Scientist: The target is a DUF1801 domain-containing protein from Flavobacteriales. Its site spans helices, strands and loops, mixing charged and hydrophobic side chains. The binder is a nanobody, and numbering runs sequentially along each chain, with no antibody scheme.

Target sequence: MNFELEKQWRALQKKLGEKIGETPEINSILFVIGLQELNIEFNKLTKDQKVEVMHIGLCVIFTPQGYYKPIGRDQDGWIHFDTVKKFPKLDADEQEEIIKEAIVEYYEA

Starting nanobody: QVQLVESGGALVQPGGSLRLSCAASGFTVSDYRMRWYRQAPGKEREWVATILGWVGLTAYEDSVKGRFTISRDDARNTVYLQMNSLKPEDTAVYYCAKSKGRYSGPGGIESWGQGTQVTVSS

Colleague: The structures here are models, so every effect on binding is a prediction rather than a measurement.

Scientist: The first trial is Thr50→Phe/Pro106→Arg. Thr50 in CDR2 rests against target Val51, and Pro106 in CDR3 against target Trp78. What happens?

Colleague: Predicted binding is greatly reduced, and no reliable pose emerges. Either larger side chain might crowd the interface, but their effects cannot be separated. The starting design remains the baseline, which changes only when a trial improves on it.

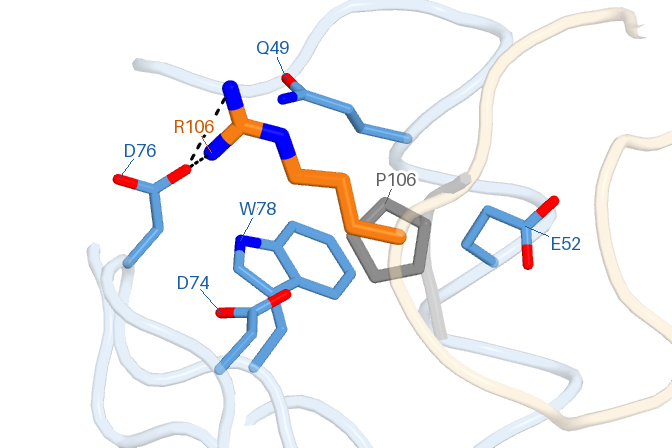
Pro106→Arg near target Glu52 and Trp78, with the old side chain gray, the new one orange and target residues blue. Only one of the repeated predictions is pictured each time, with dashes for its possible hydrogen bonds; the text counts only contacts that most of the models share.

Scientist: What about Tyr103→Trp in CDR3? The tyrosine touches target Ile71 and His80.

Colleague: Predicted binding is essentially unchanged. Tryptophan keeps the His80 contact without Ile71, suggesting that either aromatic ring serves. The baseline keeps tyrosine.

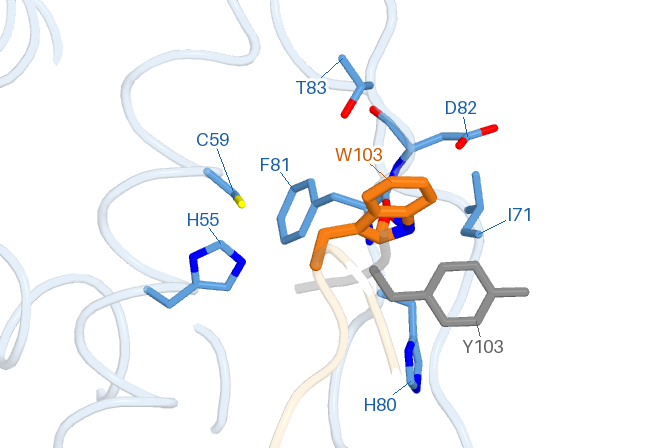
Tyr103→Trp beside target Ile71 and His80.

Scientist: And Trp54→Lys/Leu57→Asn? These CDR2 residues lie against target Phe87 and Ile99, respectively.

Colleague: The pair is computed to be strongly unfavorable. The binder cannot be placed with confidence, so lost hydrophobic packing is only a possible cause.

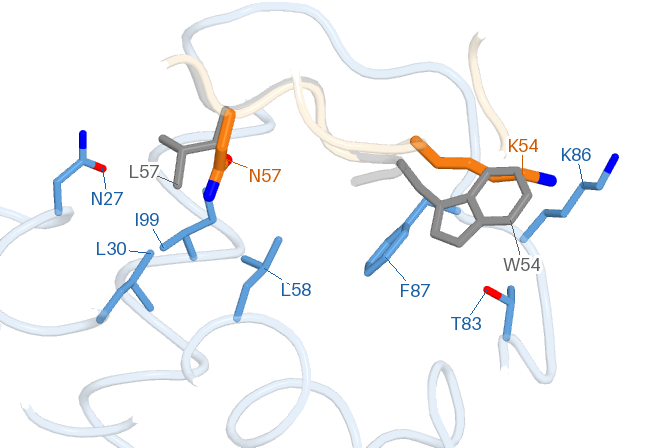
Trp54→Lys/Leu57→Asn laid onto the earlier pose, near target Phe87 and Ile99.

Scientist: Val55 in CDR2 sits among target Leu58, Phe87, Gln95 and Ile99, its backbone hydrogen-bonding to Gln95. What does Val55→Arg do?

Colleague: It sharply reduces predicted binding and leaves no dependable pose. This largely hydrophobic pocket probably cannot compensate for burying a charge.

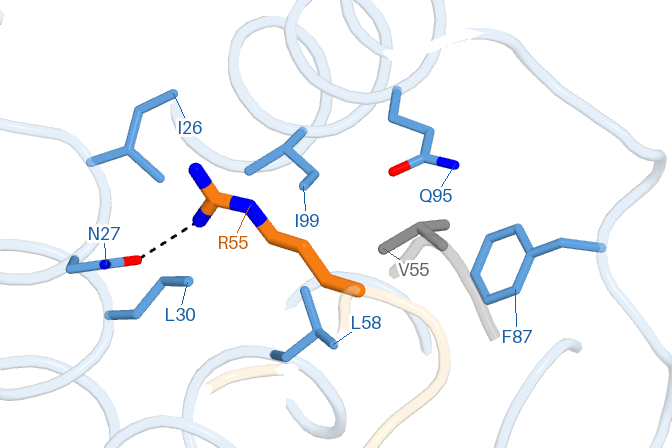
Val55→Arg among target Leu58, Phe87, Gln95 and Ile99.

Scientist: Next is Ser104→Val/Pro106→Trp in CDR3. The serine's backbone bonds to target His80, and the proline touches target Trp78.

Colleague: Predicted binding is reduced. Valine meets target His55, Ile56 and Cys59 and forms a backbone bond with Phe81, while tryptophan meets target Gln49 and Trp78. However, binder Asp31, Arg33 and Thr58 each lose a polar interaction, which may outweigh the added packing.

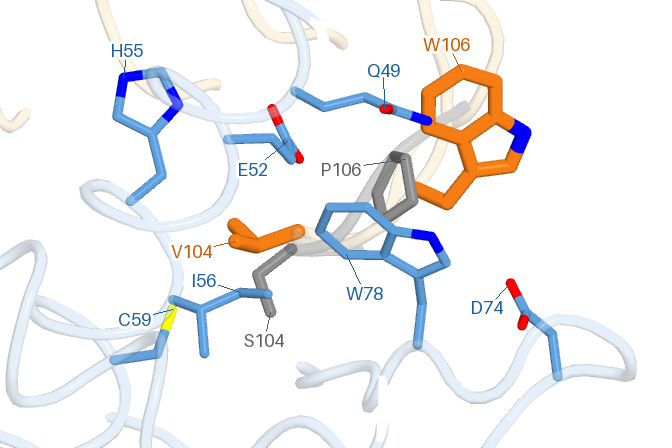
Ser104→Val/Pro106→Trp with target Gln49, His55, Ile56 and Trp78.

Scientist: How does Trp54→Asn fare, given that the tryptophan leans on target Phe87?

Colleague: Predicted binding is greatly improved, and Asn54 enters the baseline. It still touches Phe87, adds contact with target Lys86, and hydrogen-bonds to the Phe87 backbone. A short amide seems well suited to the exposed main chain of this target loop.

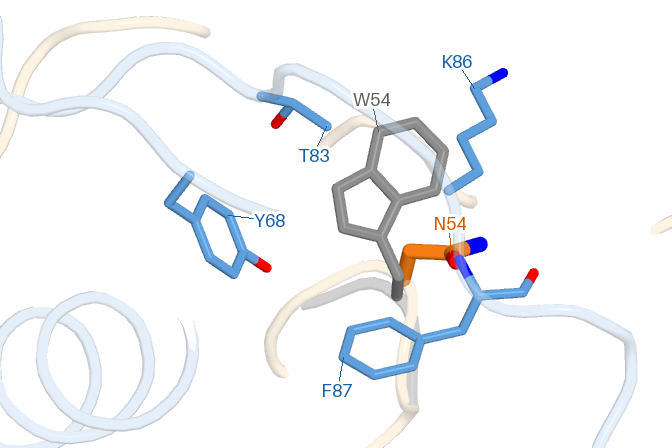
Trp54→Asn beside target Lys86 and Phe87.

Scientist: Then consider Asp31→Tyr/Asn54→Met. Asp31 in CDR1 forms a salt bridge with target Lys86, and Asn54 has those loop contacts.

Colleague: That is computed to be strongly unfavorable. Tyrosine touches and hydrogen-bonds to Lys86, and methionine lies against target Thr83, Lys86 and Phe87. The charge pair and the bond to the backbone both disappear, and either loss could matter.

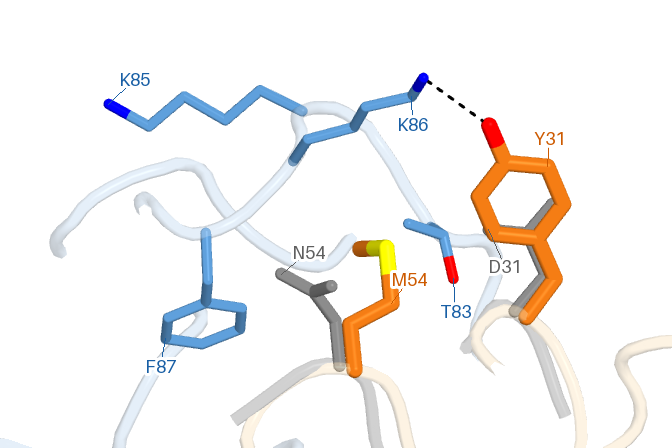
Asp31→Tyr/Asn54→Met near target Thr83, Lys86 and Phe87.

Scientist: What of Leu57→Tyr/Ser104→Arg? Leu57 now touches target Asn27 and Ile99. Ser104 touches target Ile56 and bonds to His80 and the Ile79 backbone.

Colleague: Predicted binding is greatly reduced, with no trustworthy pose to inspect. There may be too little room for one or both replacements.

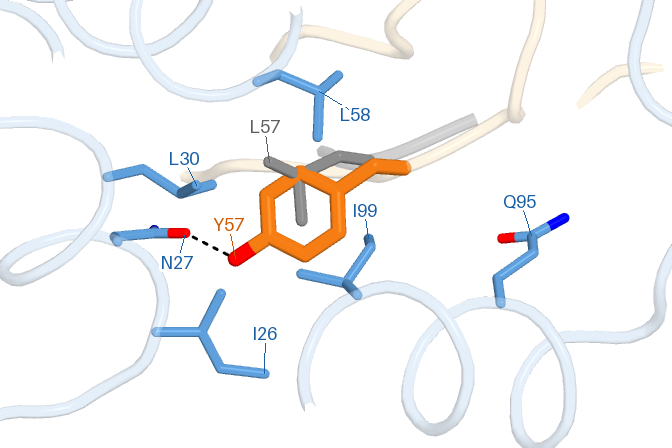
Leu57→Tyr near target Asn27 and Ile99.

Scientist: And Leu52→Ile/Ser104→Tyr? Leu52 in CDR2 rests on target His55, and Ser104 is as before.

Colleague: Predicted binding is again much reduced. Isoleucine keeps His55, but tyrosine trades the serine's hydrogen bonds for packing against target His80. Binder Asn54 also loses its bond to the target backbone, so the disturbance appears to spread.

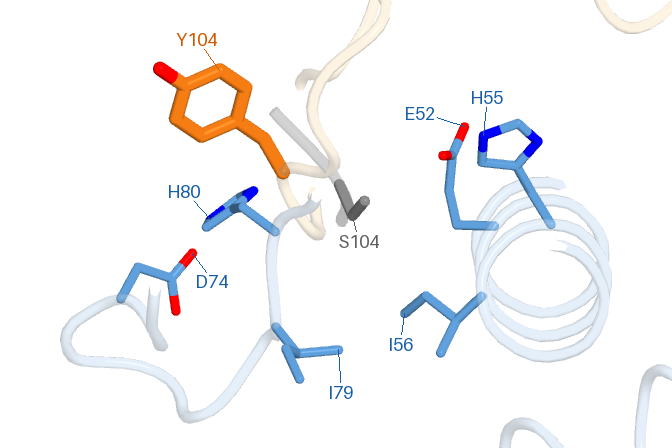
Ser104→Tyr near target Ile56, Ile79 and His80.

Scientist: Next comes Gly53→Asp/Gly101→Ala. Gly53 in CDR2 only grazes target Tyr68, and Gly101 in CDR3 has no consistent target contact.

Colleague: This is computed to be favorable, and both substitutions join the baseline. Asp53 hydrogen-bonds to target His55, while Ala101 finds no stable partner. Binder Asn54 gains a bond to target Tyr68 but loses its Lys86 contact, and binder Ala59 reaches target Val51. The new hydrogen bonds are a plausible cause, though neither substitution is tested alone.

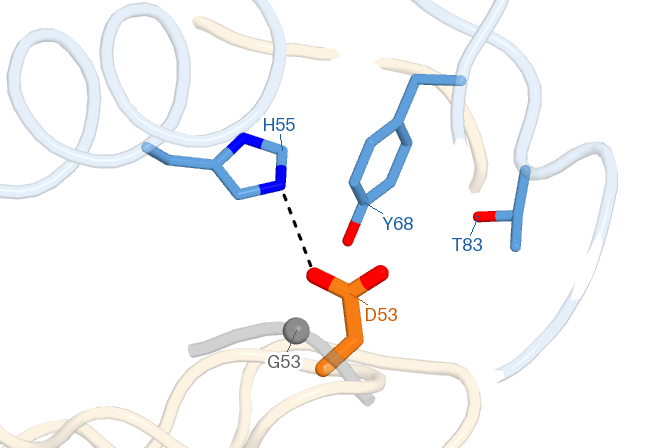
Gly53→Asp with target His55, Tyr68 and Thr83.

Scientist: What follows from Asp53→Tyr/Ala59→Leu, at the CDR2 residues that now meet target His55 and Val51?

Colleague: Predicted binding is greatly reduced, and the pose shifts. Tyrosine lies against target Tyr68 and Thr83 without the His55 bond, while leucine makes only glancing contacts. Binder Trp47 and Thr50 gain contacts, but Asp31 loses its salt bridge. The added bulk may push the binder out of position.

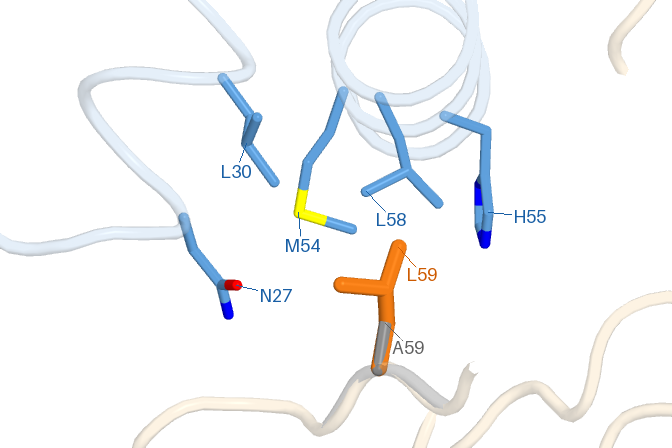
Ala59→Leu near target Leu30, Met54 and His55, with the old binder laid onto the new pose.

Scientist: How about Asn54→Trp/Gly56→Leu in CDR2? Asn54 bonds to target Tyr68 and the Phe87 backbone, and Gly56 just brushes target Gln95.

Colleague: The pair is computed to be unfavorable. Tryptophan keeps a Tyr68 bond and reaches the pocket lined by target Leu58, Phe62, Phe87 and Ile99, while leucine contacts Gln95. The bond to the Phe87 backbone goes, and binder Val55 loses its Phe87 contact, so the new packing may come at the expense of existing interactions.

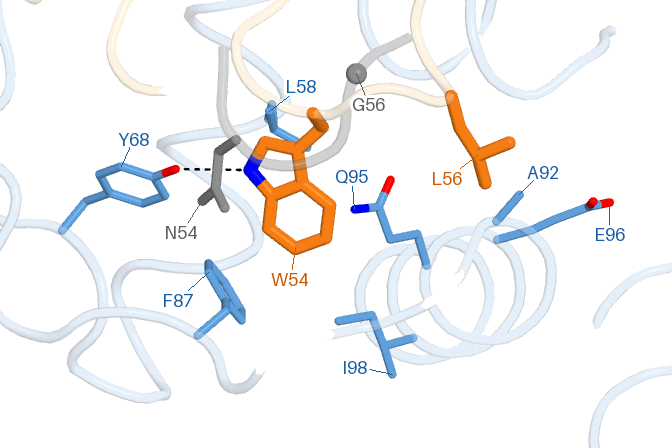
Asn54→Trp/Gly56→Leu near target Tyr68, Phe87 and Gln95, with the old binder laid onto the new pose.

Scientist: And Asn54→Leu/Gly105→His? Asn54 has the same bonds, and the backbone of Gly105 in CDR3 bonds to target Glu52.

Colleague: Predicted binding is reduced. Leucine touches target Tyr68 and Thr83, and histidine touches target Trp78. Both positions lose their hydrogen bonds, and binder Ser104 loses its bond to target His80. Packing apparently does not make up the difference.

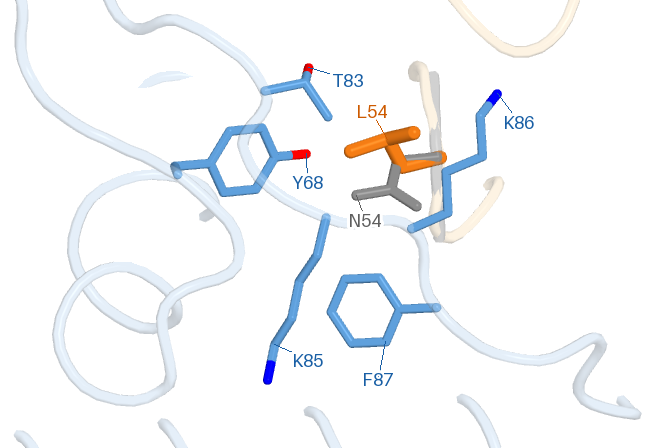
Asn54→Leu beside target Tyr68, Thr83 and Phe87.

Scientist: Take Ser104→Gly/Gly105→Asp. The serine currently bonds to target His55 and His80 and touches Ile56, while the glycine bonds to target Glu52.

Colleague: It is computed to be highly unfavorable. Gly104 retains only the backbone bond to His80, and Asp105 scarcely reaches Glu52 or His80. Binder Arg35 also loses a salt bridge with target Asp48. Removing the serine side chain and placing an acid near Glu52 could both contribute.

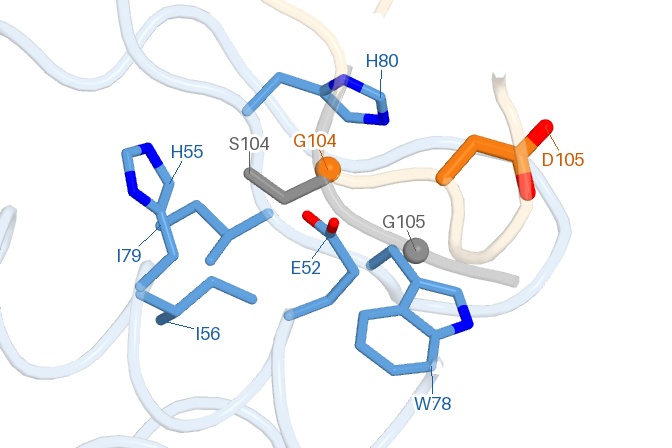
Ser104→Gly/Gly105→Asp near target Glu52, His55 and His80.

Scientist: What about Leu52→Lys/Ala59→Val? Leu52 lies against target Met54 and His55, and Ala59 against target Val51.

Colleague: Predicted binding is sharply reduced. The binder shifts, bringing lysine to target Leu58 and valine to target Met54, and binder Asp31 loses its salt bridge. The contact changes resemble those in the Ala59→Leu trial, hinting that position 59 has little room, although both trials include a second substitution.

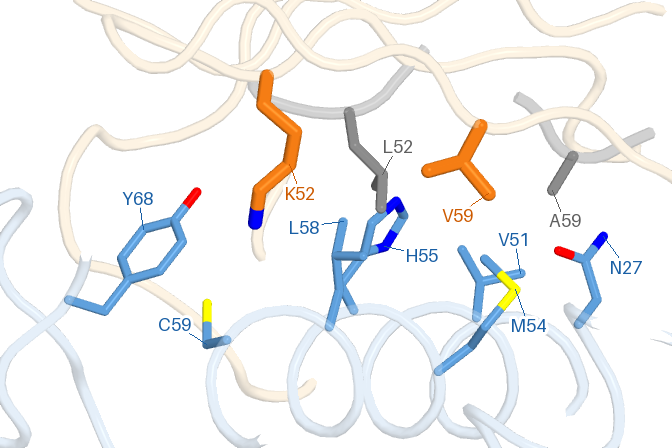
Leu52→Lys/Ala59→Val with target Val51, Met54, His55 and Leu58.

Scientist: Next is Val55→Ile/Ala101→Lys. Val55 touches target Leu58, Phe87 and Gln95, and Ala101 has no regular partner.

Colleague: Predicted binding is improved, so both are carried into the baseline. Isoleucine keeps Phe87 and Gln95, including the backbone bond, and exchanges Leu58 for target Phe62, Leu90 and Ile99. Binder Asn54 adds a bond to the backbone of target Lys85. Fuller occupation of the pocket is a likely reason, though Lys101 could contribute without any lasting contact.

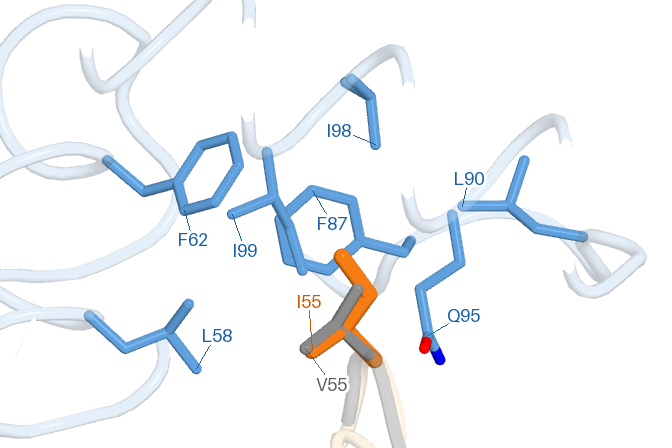
Val55→Ile among target Phe62, Phe87, Leu90 and Ile99.

Scientist: And Arg35→Tyr/Thr50→Trp? Arg35 in CDR1 forms salt bridges with target Asp48 and Glu52, and Thr50 touches target Val51.

Colleague: Together they greatly reduce predicted binding. Tyrosine hydrogen-bonds to Glu52 and tryptophan spreads over target Val51, Met54 and His55, but the salt bridges vanish and binder Trp47 loses some packing. The acidic patch probably prefers a positive partner, and bulk at position 50 may displace its neighbors.

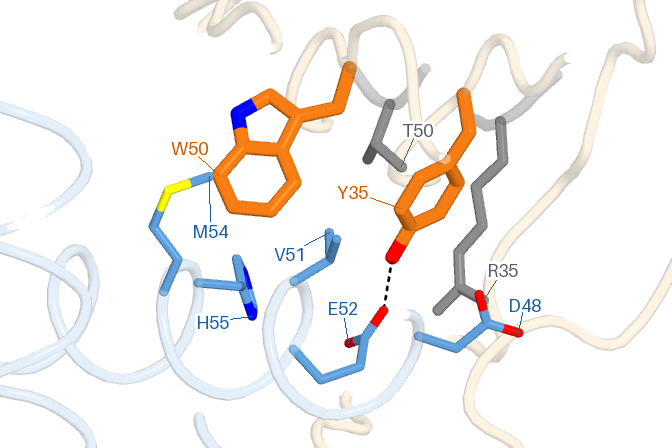
Arg35→Tyr/Thr50→Trp facing target Asp48, Val51 and Glu52.

Scientist: What does Asn54→Gln/Thr58→Leu do? Asn54 bonds to target Tyr68 and the Lys85 and Phe87 backbones. The backbone of Thr58 in CDR2 bonds to target Asn27.

Colleague: It is computed to be strongly unfavorable. Leucine preserves the Asn27 bond, whereas glutamine touches target Lys86 and Phe87 with none of asparagine's hydrogen bonds. An extra methylene may misplace the amide, though the leucine could share responsibility.

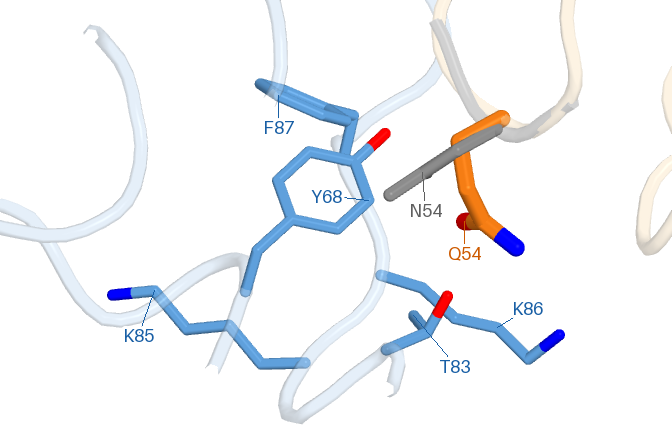
Asn54→Gln near target Tyr68, Lys86 and Phe87.

Scientist: And Ile55→Arg, where isoleucine contacts target Phe62, Phe87, Leu90, Gln95 and Ile99?

Colleague: Predicted binding is greatly reduced. Arginine keeps only Phe87 and sits near the like charge of target Lys86, while binder Asp53 loses its bond to target His55. As with Val55→Arg, a long cation seems a poor match for this pocket.

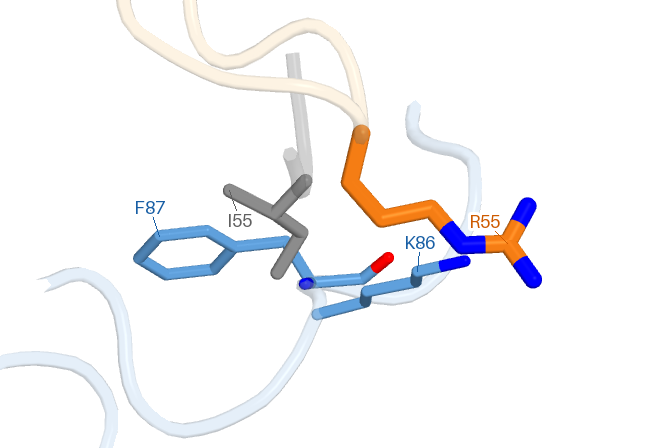
Ile55→Arg near target Lys86 and Phe87, with the old binder laid onto the new pose.

Scientist: Which design comes out best overall?

Colleague: The one carrying Gly53→Asp/Trp54→Asn/Val55→Ile/Gly101→Lys. Its predicted binding is greatly improved over the start, and its interface is modeled with confidence.

Final sequence: QVQLVESGGALVQPGGSLRLSCAASGFTVSDYRMRWYRQAPGKEREWVATILDNIGLTAYEDSVKGRFTISRDDARNTVYLQMNSLKPEDTAVYYCAKSKKRYSGPGGIESWGQGTQVTVSS

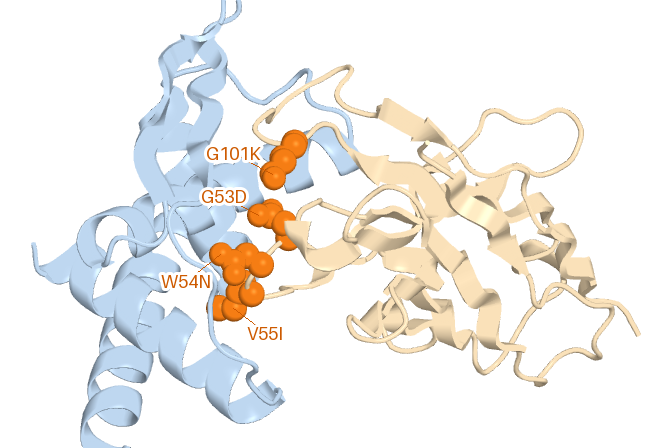
The final complex, with the target pale blue, the binder pale orange and side chains that differ from the start as orange spheres.

Scientist: So what does this target want from a binder?

Colleague: The predictions most clearly favor two CDR2 features: a short amide, Asn54, bonding to target Tyr68 and the loop backbone, and a branched hydrophobic residue, Ile55, in the pocket around target Phe87. Beside them, Asp53 offers target His55 a hydrogen-bond partner.

The favored designs also keep complementary charges, pairing binder Arg33 and Arg35 with the target's Asp48 and Glu52 patch, and binder Asp31, Glu61 and Arg102 with target Lys86, Lys47 and Asp82, respectively. Binder framework residues Tyr37 and Trp47 cover the helix around target Asp48. In CDR3, either tyrosine or tryptophan serves at position 103, followed by compact Ser104, Gly105 and Pro106.

The predictions disfavor arginine at binder position 55 and longer side chains at 54. Less certainly, since those substitutions come in pairs, they disfavor extra bulk at 50, 59 and 104 through 106. Across this site, they favor preserving hydrogen bonds and salt bridges over trading them for more packing.